# Editing a helical minibinder against CysQ

The starting design was a 64-residue minibinder with three helices, set against the 3'(2'),5'-bisphosphate nucleotidase CysQ from Rhodobacterales.

Target sequence: MQDLDTIKKAAIEASKIALSYSDKNFKTWDKDAGAGPVTEVDIEIDNFLRTFLLKCEPDYGWLSEETEDNTARLGKSKVFIVDPIDGTRSFIAGDKTWAHSIAVAEKGKPIAAVVYLPRMDLLYTAEIGNGAFLNGEKITVSEVCDLMDAKILAKNRCLKKRIGKMDSQTF

Starting binder: SRSLVEELFEILRENPDDPEKAKREMEEKIEEHYKRGGDSREWRIAVKIFVLVEAGILRVRRRR

Folding the sequences together gives this model.
Amino acid sequence: MQDLDTIKKAAIEASKIALSYSDKNFKTWDKDAGAGPVTEVDIEIDNFLRTFLLKCEPDYGWLSEETEDNTARLGKSKVFIVDPIDGTRSFIAGDKTWAHSIAVAEKGKPIAAVVYLPRMDLLYTAEIGNGAFLNGEKITVSEVCDLMDAKILAKNRCLKKRIGKMDSQTF
Amino acid sequence: SRSLVEELFEILRENPDDPEKAKREMEEKIEEHYKRGGDSREWRIAVKIFVLVEAGILRVRRRR
């Protein structure tokens, strides 16, 4: 319960940083091969989220898209899992389909999560034992698609190469 | 050997009519990977995929 409130608040605050940038006035570069692009906005939000979340829960581990992993998290029962801007290509292009993604896992099991698309005003939340919500209204999964249509905002280049001709909705 | 991400998509593809079973199996694979000390980048991406599926943002179309 508190974990969801914490990560939801963090995602909303992260959006204020992202939305303060306009007209692509930020540095962009390519990460290591196959990792895709990153911007200084990704890094700024990652730093903010690390500070904000670990201030709330100093004993949690930290694992993010933009921070090097270390083994200190392995001694922690709970871990924050963060992607400061999921869909960085969309963000760079000025499109609306990008998100702040924050989750908490306990002993390897996801127990709370938020995906916030601020340009679309879509706040997805989920927590163990309580289901999933969109803007506070409970939702259920109504369909499952095959692997060819499943693209993710994360860097899954192996699967993209194998399914090459996707025409589906992707983040 | 098959990556954790590939395992999750196989679970989704194999359970087109039982989303609760798919979610339970995905959770089990994610937890097992973590507990055996598997690659942390793969685990982080797998958690994100699970969250996106749970939220209905990432969908695998039913075959016709």
């Amino acid at each position: 319960m508190q974990d969801l409130d914490t990560i939801k608040k963090a995602a909303i605050e992260a959006s204020k940083i992202a939305l303060s940038y306009s007209d692509k006035n930020f540095k962009t570069w390519d990460k290591d091969a196959g990792a895709g692009p990153v911007t200084e906005v990704d890094i700024e939000i990652d730093n903010f989220l690390r500070t904000f979340l670990l201030k709330c829960e100093p004993d949690y581990g930290w694992l993010s898209e933009e921070t090097e992993d270390n083994t200190a998290r392995l001694g922690k029962s709970k871990v924050f899992i963060v992607d400061p801007i999921d869909g960085t290509r969309s963000f760079i292009a000025g499109d609306k389909t990008w998100a702040h993604s924050i989750a908490v896992a306990e002993k390897g099991k996801p127990i709370a999560a938020v995906v916030y698309l601020p340009r679309m005003d879509l706040l997805y939340t989920a927590e163990i034992g309580n289901g999933a919500f969109l803007n506070g209204e409970k939702i259920t999964v109504s369909e499952v698609c095959d692997l060819m249509d499943a693209k993710i905002l994360a860097k899954n280049r192996c699967l993209k190469k194998r399914i090459g001709k996707m025409d589906s909705q992707t983040f | 050997s098959r990556s954790l991400v590939e395992e999750l998509f196989e679970i989704l593809r194999e359970n087109p009519d039982d989303p609760e079973k798919a979610k339970r199996e995905m959770e089990e694979k994610i937890e097992e990977h973590y507990k055996r000390g598997g690659d942390s980048r793969e685990w982080r991406i797998a958690v994100k995929i699970f969250v996106l599926v749970e939220a209905g943002i990432l969908r695998v179309r039913r075959r016709r």

Nothing was measured at the bench; all structures and effects on binding were computed.

The binder's third helix lay across the target's strands. Along it, W43, V47, V51 and L52 met nonpolar side chains, while R44 and K48 paired with acidic loop residues. The other two helices added flanking contacts. Each mutant was compared with its parent, the best design up to that point.

## K48->S

Binder K48, in the third helix, formed salt bridges with target D83 and D86. Once K48->S was introduced, the design became a weaker binder in the prediction. The mutant could not be placed reliably on the target, probably because a short, neutral serine could not pair with the two carboxylates.

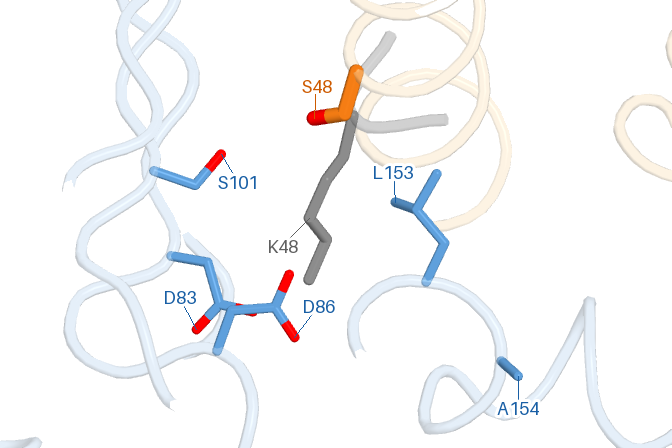
K48->S beside target D83, D86 and S101, with the old side chain gray, the new one orange and target residues blue. Only one of the repeated predictions is pictured each time, with dashes for its possible hydrogen bonds; some don't hold up in repeat predictions, and the text doesn't count them.

## V51->E

Binder V51 rested against target A113. As a result of V51->E, much of the predicted affinity was lost. No dependable binding arrangement emerged, plausibly because burying a charge against this nonpolar strand was too costly.

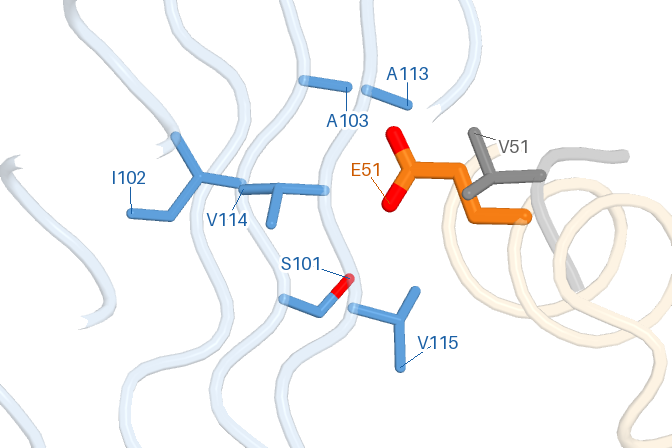
V51->E laid onto the parent's pose, near target A103, A113 and V115.

## E14->D

Binder E14, in the first helix, had no lasting contact with the target. Incorporating E14->D did not appreciably alter predicted affinity, and the parent was retained. The aspartate also found no partner, and the loss of a contact between binder I57 and target F171 seemed to matter little.

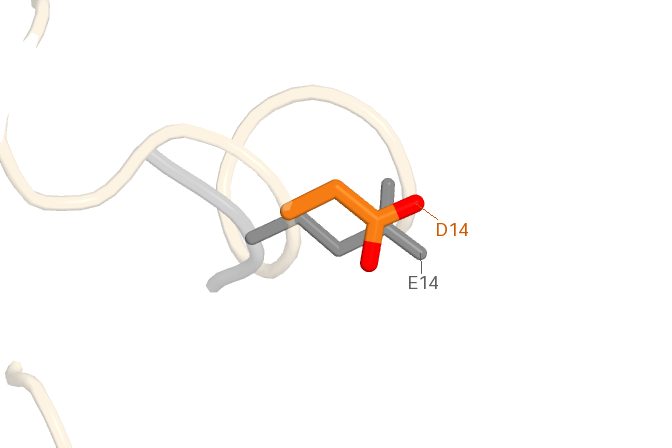
E14->D, with no target residue near enough to be drawn.

## E27->M

Binder E27, in the second helix, only grazed target K109. When E27->M was modeled, it appeared to enhance binding, and this mutant became the parent. M27 lay against target K109 and P110, while the binder shifted and its I30 drew back from P110. Methionine's flexible, nonpolar chain probably suited the proline ring and the hydrocarbon stem of the lysine.

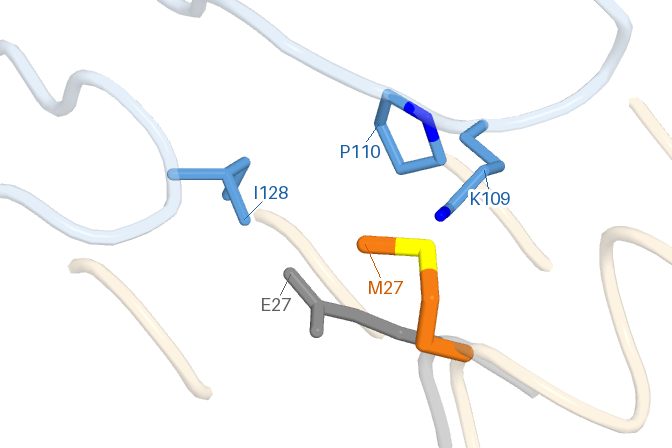
E27->M beside target K109, P110 and I128.

## R44->H

Binder R44 lay along target L63, S64, E65 and I81, forming a salt bridge with E65. With R44->H in place, predicted binding was weaker than for the parent. Histidine kept those neighbors and hydrogen-bonded to the backbone of target V82, but gave up the salt bridge. Although binder K48 now paired with E65, the new contacts apparently could not replace arginine's reach and charge.

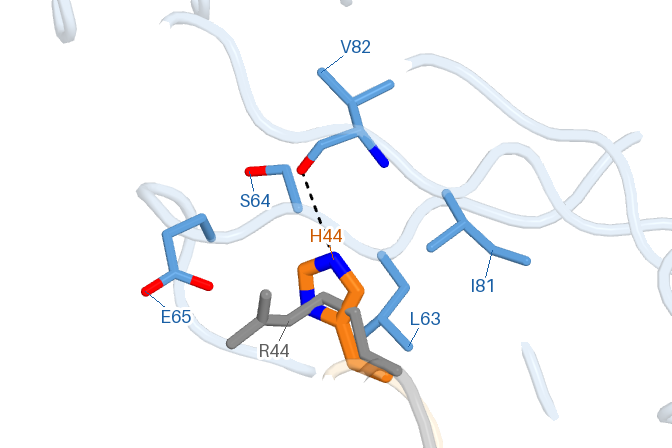
R44->H among target L63, S64, E65, I81 and V82.

## I57->V

Binder I57, in the loop after the third helix, touched target V115 and Y124. Once I57->V was introduced, the design became a weaker binder in the model. Valine, one carbon smaller, reached only Y124, suggesting that isoleucine's length was needed to span both residues.

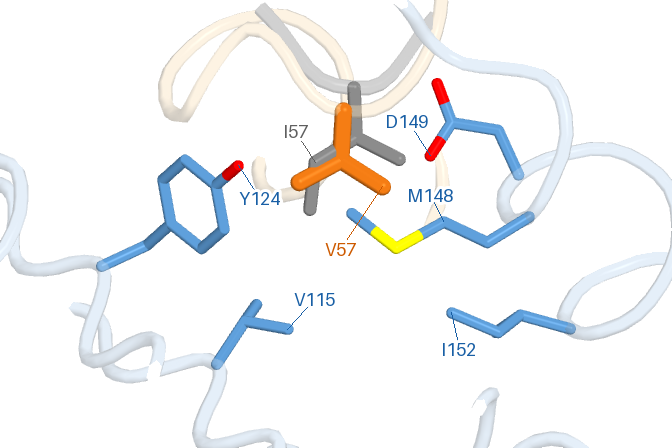
I57->V near target V115, Y124 and I152.

## E42->P and R61->H

Neither binder E42, in the third helix, nor R61, in the tail, held a steady target contact in the parent. As a result of E42->P and R61->H, computed affinity fell sharply. The mutant had no well-defined position on the target. Proline lacks the amide hydrogen used in helical hydrogen bonds and may have distorted the main binding helix, but the edits were not tested separately.

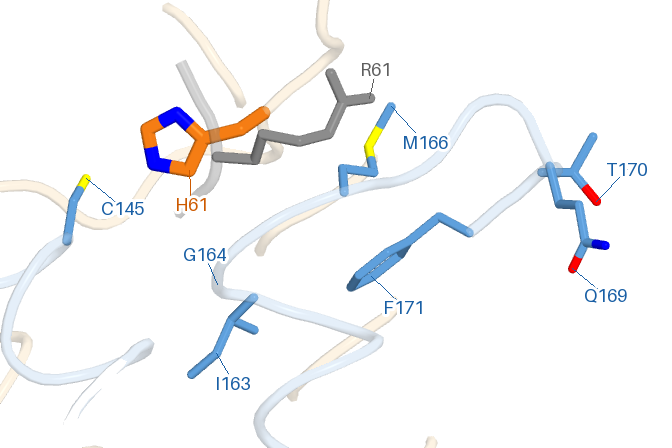
R61->H near target I163, M166, Q169 and F171.

## R13->Y and K48->H

Binder R13 brushed target M166, while K48 paired with target D83 and D86. Incorporating R13->Y and K48->H reduced predicted affinity. Y13 settled against target M166 and F171, and H48 hydrogen-bonded to target S101, but both salt bridges disappeared. Losing the charge at position 48 was the likelier cause, given the earlier result with serine.

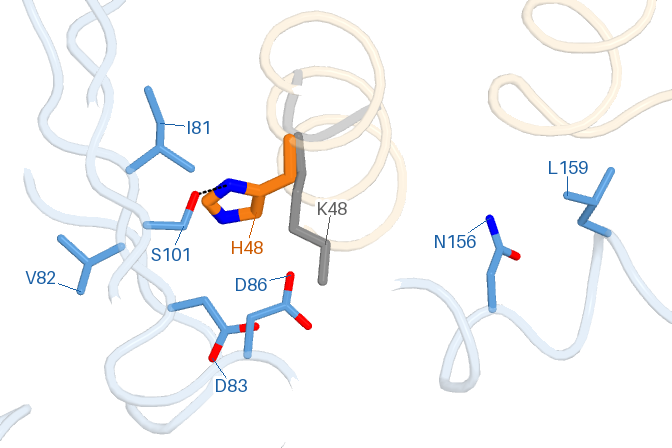
K48->H beside target D83, D86 and S101.

## I30->F

Binder I30 made only glancing contact with target G108 and P110. The modeled edit, I30->F, appeared to impair binding. F30 pressed on P110 and the binder shifted, gaining hydrogen bonds to the backbone of target G108 and R73. However, binder M27, S40 and W43 lost their respective interactions with target P110, D69 and A105. The larger ring seemed to make room for itself at their expense.

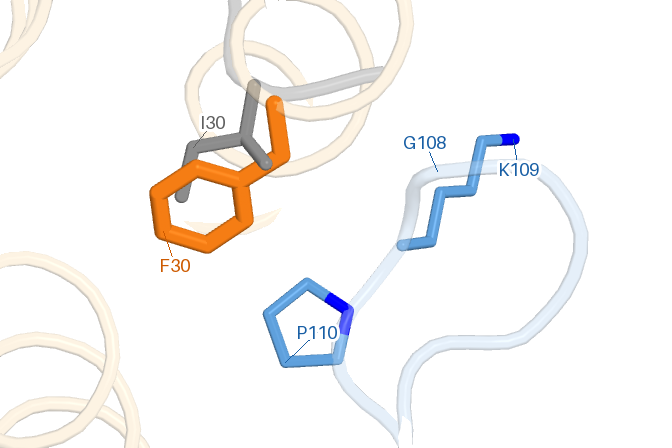
I30->F beside target G108, K109 and P110.

## F9->Y and V51->S

In the parent, binder F9 touched target M166, and V51 touched target A113. With F9->Y and V51->S in place, predicted binding was stronger than for the parent, and both edits were carried forward. Y9 had no steady partner, S51 only skimmed target A103 and A113, and binder E54 gained a contact with target A126. These contacts did not readily explain the gain, and neither edit could be credited alone.

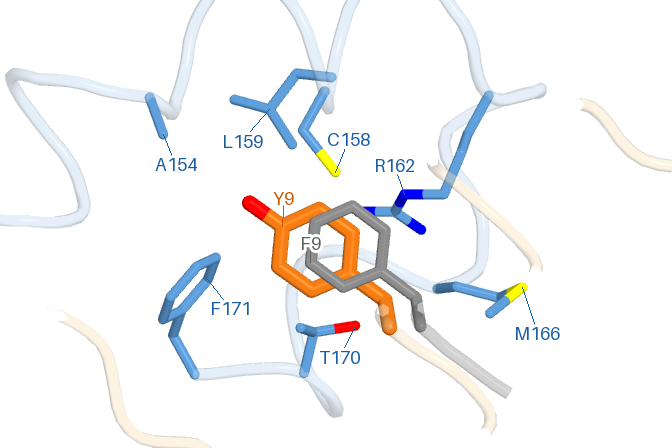
F9->Y near target L159, R162 and M166.

## W43->S

Binder W43 nestled among target L63, I81, A105 and G108, and hydrogen-bonded to the G108 backbone. Once W43->S was introduced, the design became a far weaker binder in the prediction. No reliable complex was found, presumably because serine left empty the hydrophobic space that the indole ring had filled.

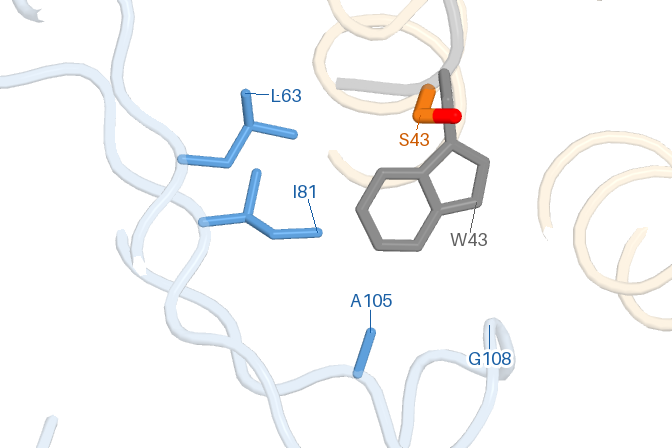
W43->S among target L63, I81, A105 and G108.

## R64->E

Binder R64, at the end of the chain, scarcely reached target D146. As a result of R64->E, predicted affinity was essentially neither gained nor lost, and the parent was kept. The binder shifted, and E64 made no lasting contact. This terminus was probably too loosely engaged for its charge to matter.

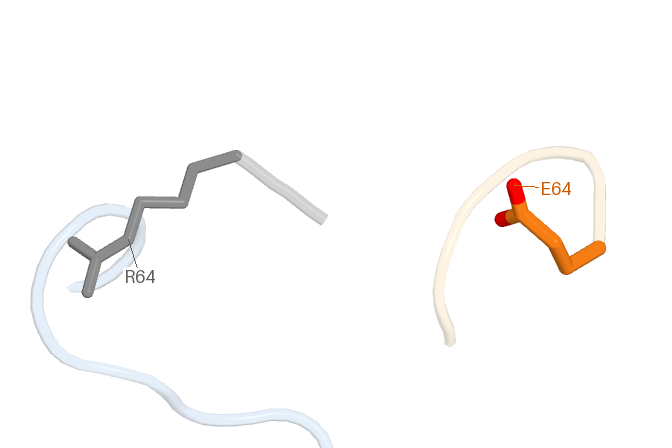
R64->E with the parent laid onto the new pose and no target residue near enough to be drawn.

## R44->Q and L52->T

Binder R44 still paired with target E65 beside L63, S64 and I81, while binder L52 rested on target V115. Incorporating R44->Q and L52->T greatly reduced predicted affinity. Q44 retained only L63 and I81, and T52 moved to target L153. In the shifted complex, binder R41 gained hydrogen bonds to the target backbone, but K48 approached the like charge of target K155. Lost packing and poorer charge pairing could both have contributed.

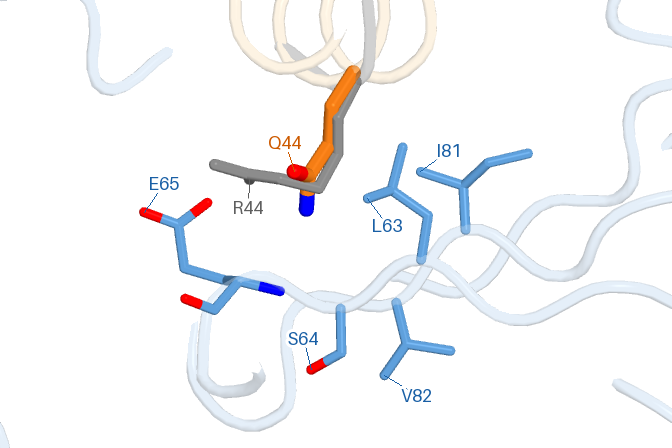
R44->Q beside target L63, S64, E65 and I81.

## R44->I

Here binder R44, the partner of target E65, was changed alone. When R44->I was modeled, it appeared to impair binding severely. Isoleucine still touched target L63, E65 and I81, and binder K48 took up the salt bridge to E65. As with histidine and glutamine, packing without a long, positive side chain seemed insufficient.

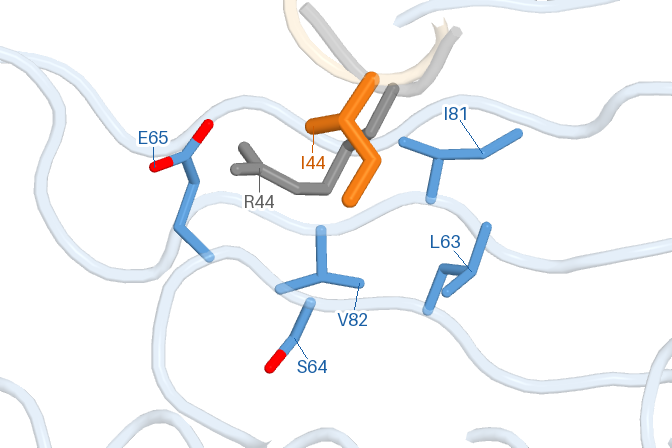
R44->I beside target L63, E65 and I81.

## A55->M

Binder A55, near the end of the third helix, touched only target Y124. With A55->M in place, computed binding was stronger than for the parent, which this mutant replaced. M55 extended across target A113, V114, V115, Y124, T125 and A126, probably covering nonpolar surface that alanine could not reach. Elsewhere, binder E31 gained contact with target K109, and binder E54 left A126.

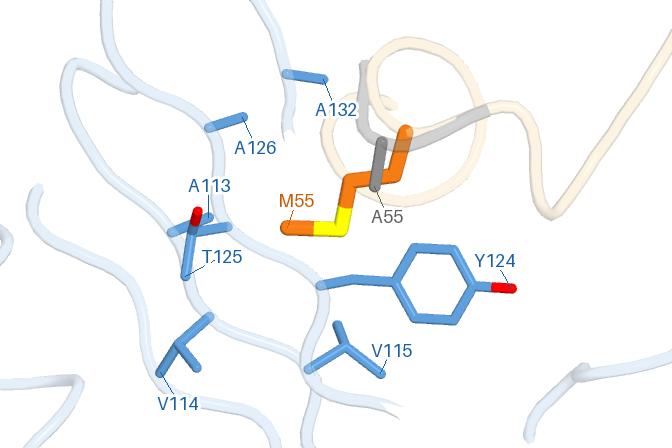
A55->M among target A113, V114, V115, Y124, T125 and A126.

## Y9->F and W43->A

In this parent, binder Y9 lay against target L159, I163 and M166, and W43 had added target V79 to its earlier contacts. Once Y9->F and W43->A were introduced, the design became a weaker binder in the model. F9 kept the same neighbors, whereas A43 held none, pointing to the missing tryptophan as the likely cause.

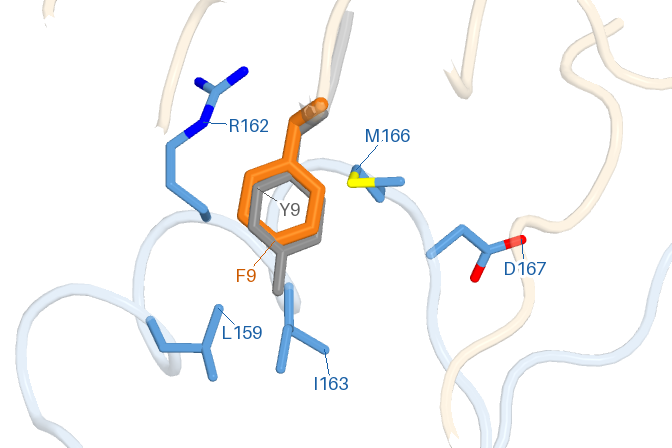
Y9->F near target L159, R162, I163 and M166.

## The design with F9->Y, E27->M, V51->S and A55->M

The best design carried these four edits. It was predicted to bind far better than the starting design, and its interface was modeled with confidence.

Final binder: SRSLVEELYEILRENPDDPEKAKREMMEKIEEHYKRGGDSREWRIAVKIFSLVEMGILRVRRRR

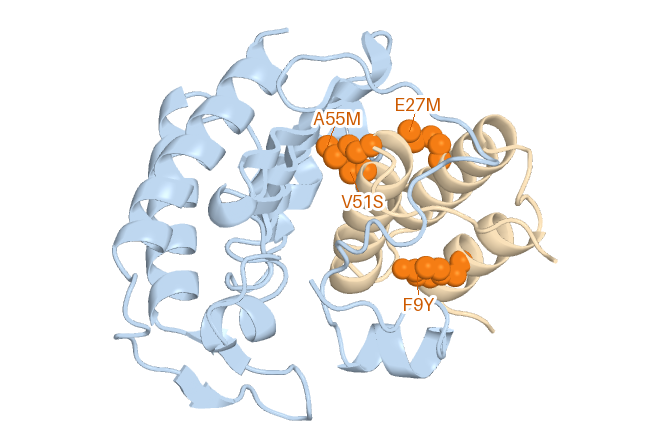
The whole final complex, with the target pale blue, the binder pale orange and the side chains changed from the start as orange spheres.

## What CysQ asked of a binder

The predictions favored an interface carried by the binder's third helix. Position 43 called for tryptophan, whose ring fitted among target L63, I81 and A105. Positions 44 and 48 called for long, positive side chains near target E65, D83 and D86, although R44 lay against E65 without a salt bridge in the final model.

Around this core, the predictions favored nonpolar side chains with enough reach: methionine at 27 against target K109 and P110, methionine at 55 across the target strands bearing A113 and Y124, and isoleucine at 57 spanning target V115 and Y124. Tyrosine at 9 and serine at 51 were supported only as a pair.

The predictions disfavored shrinking binder W43 or I57, removing the charge at 44 or 48, and placing glutamate at 51 or phenylalanine at 30. Proline within the third helix was probably also a liability.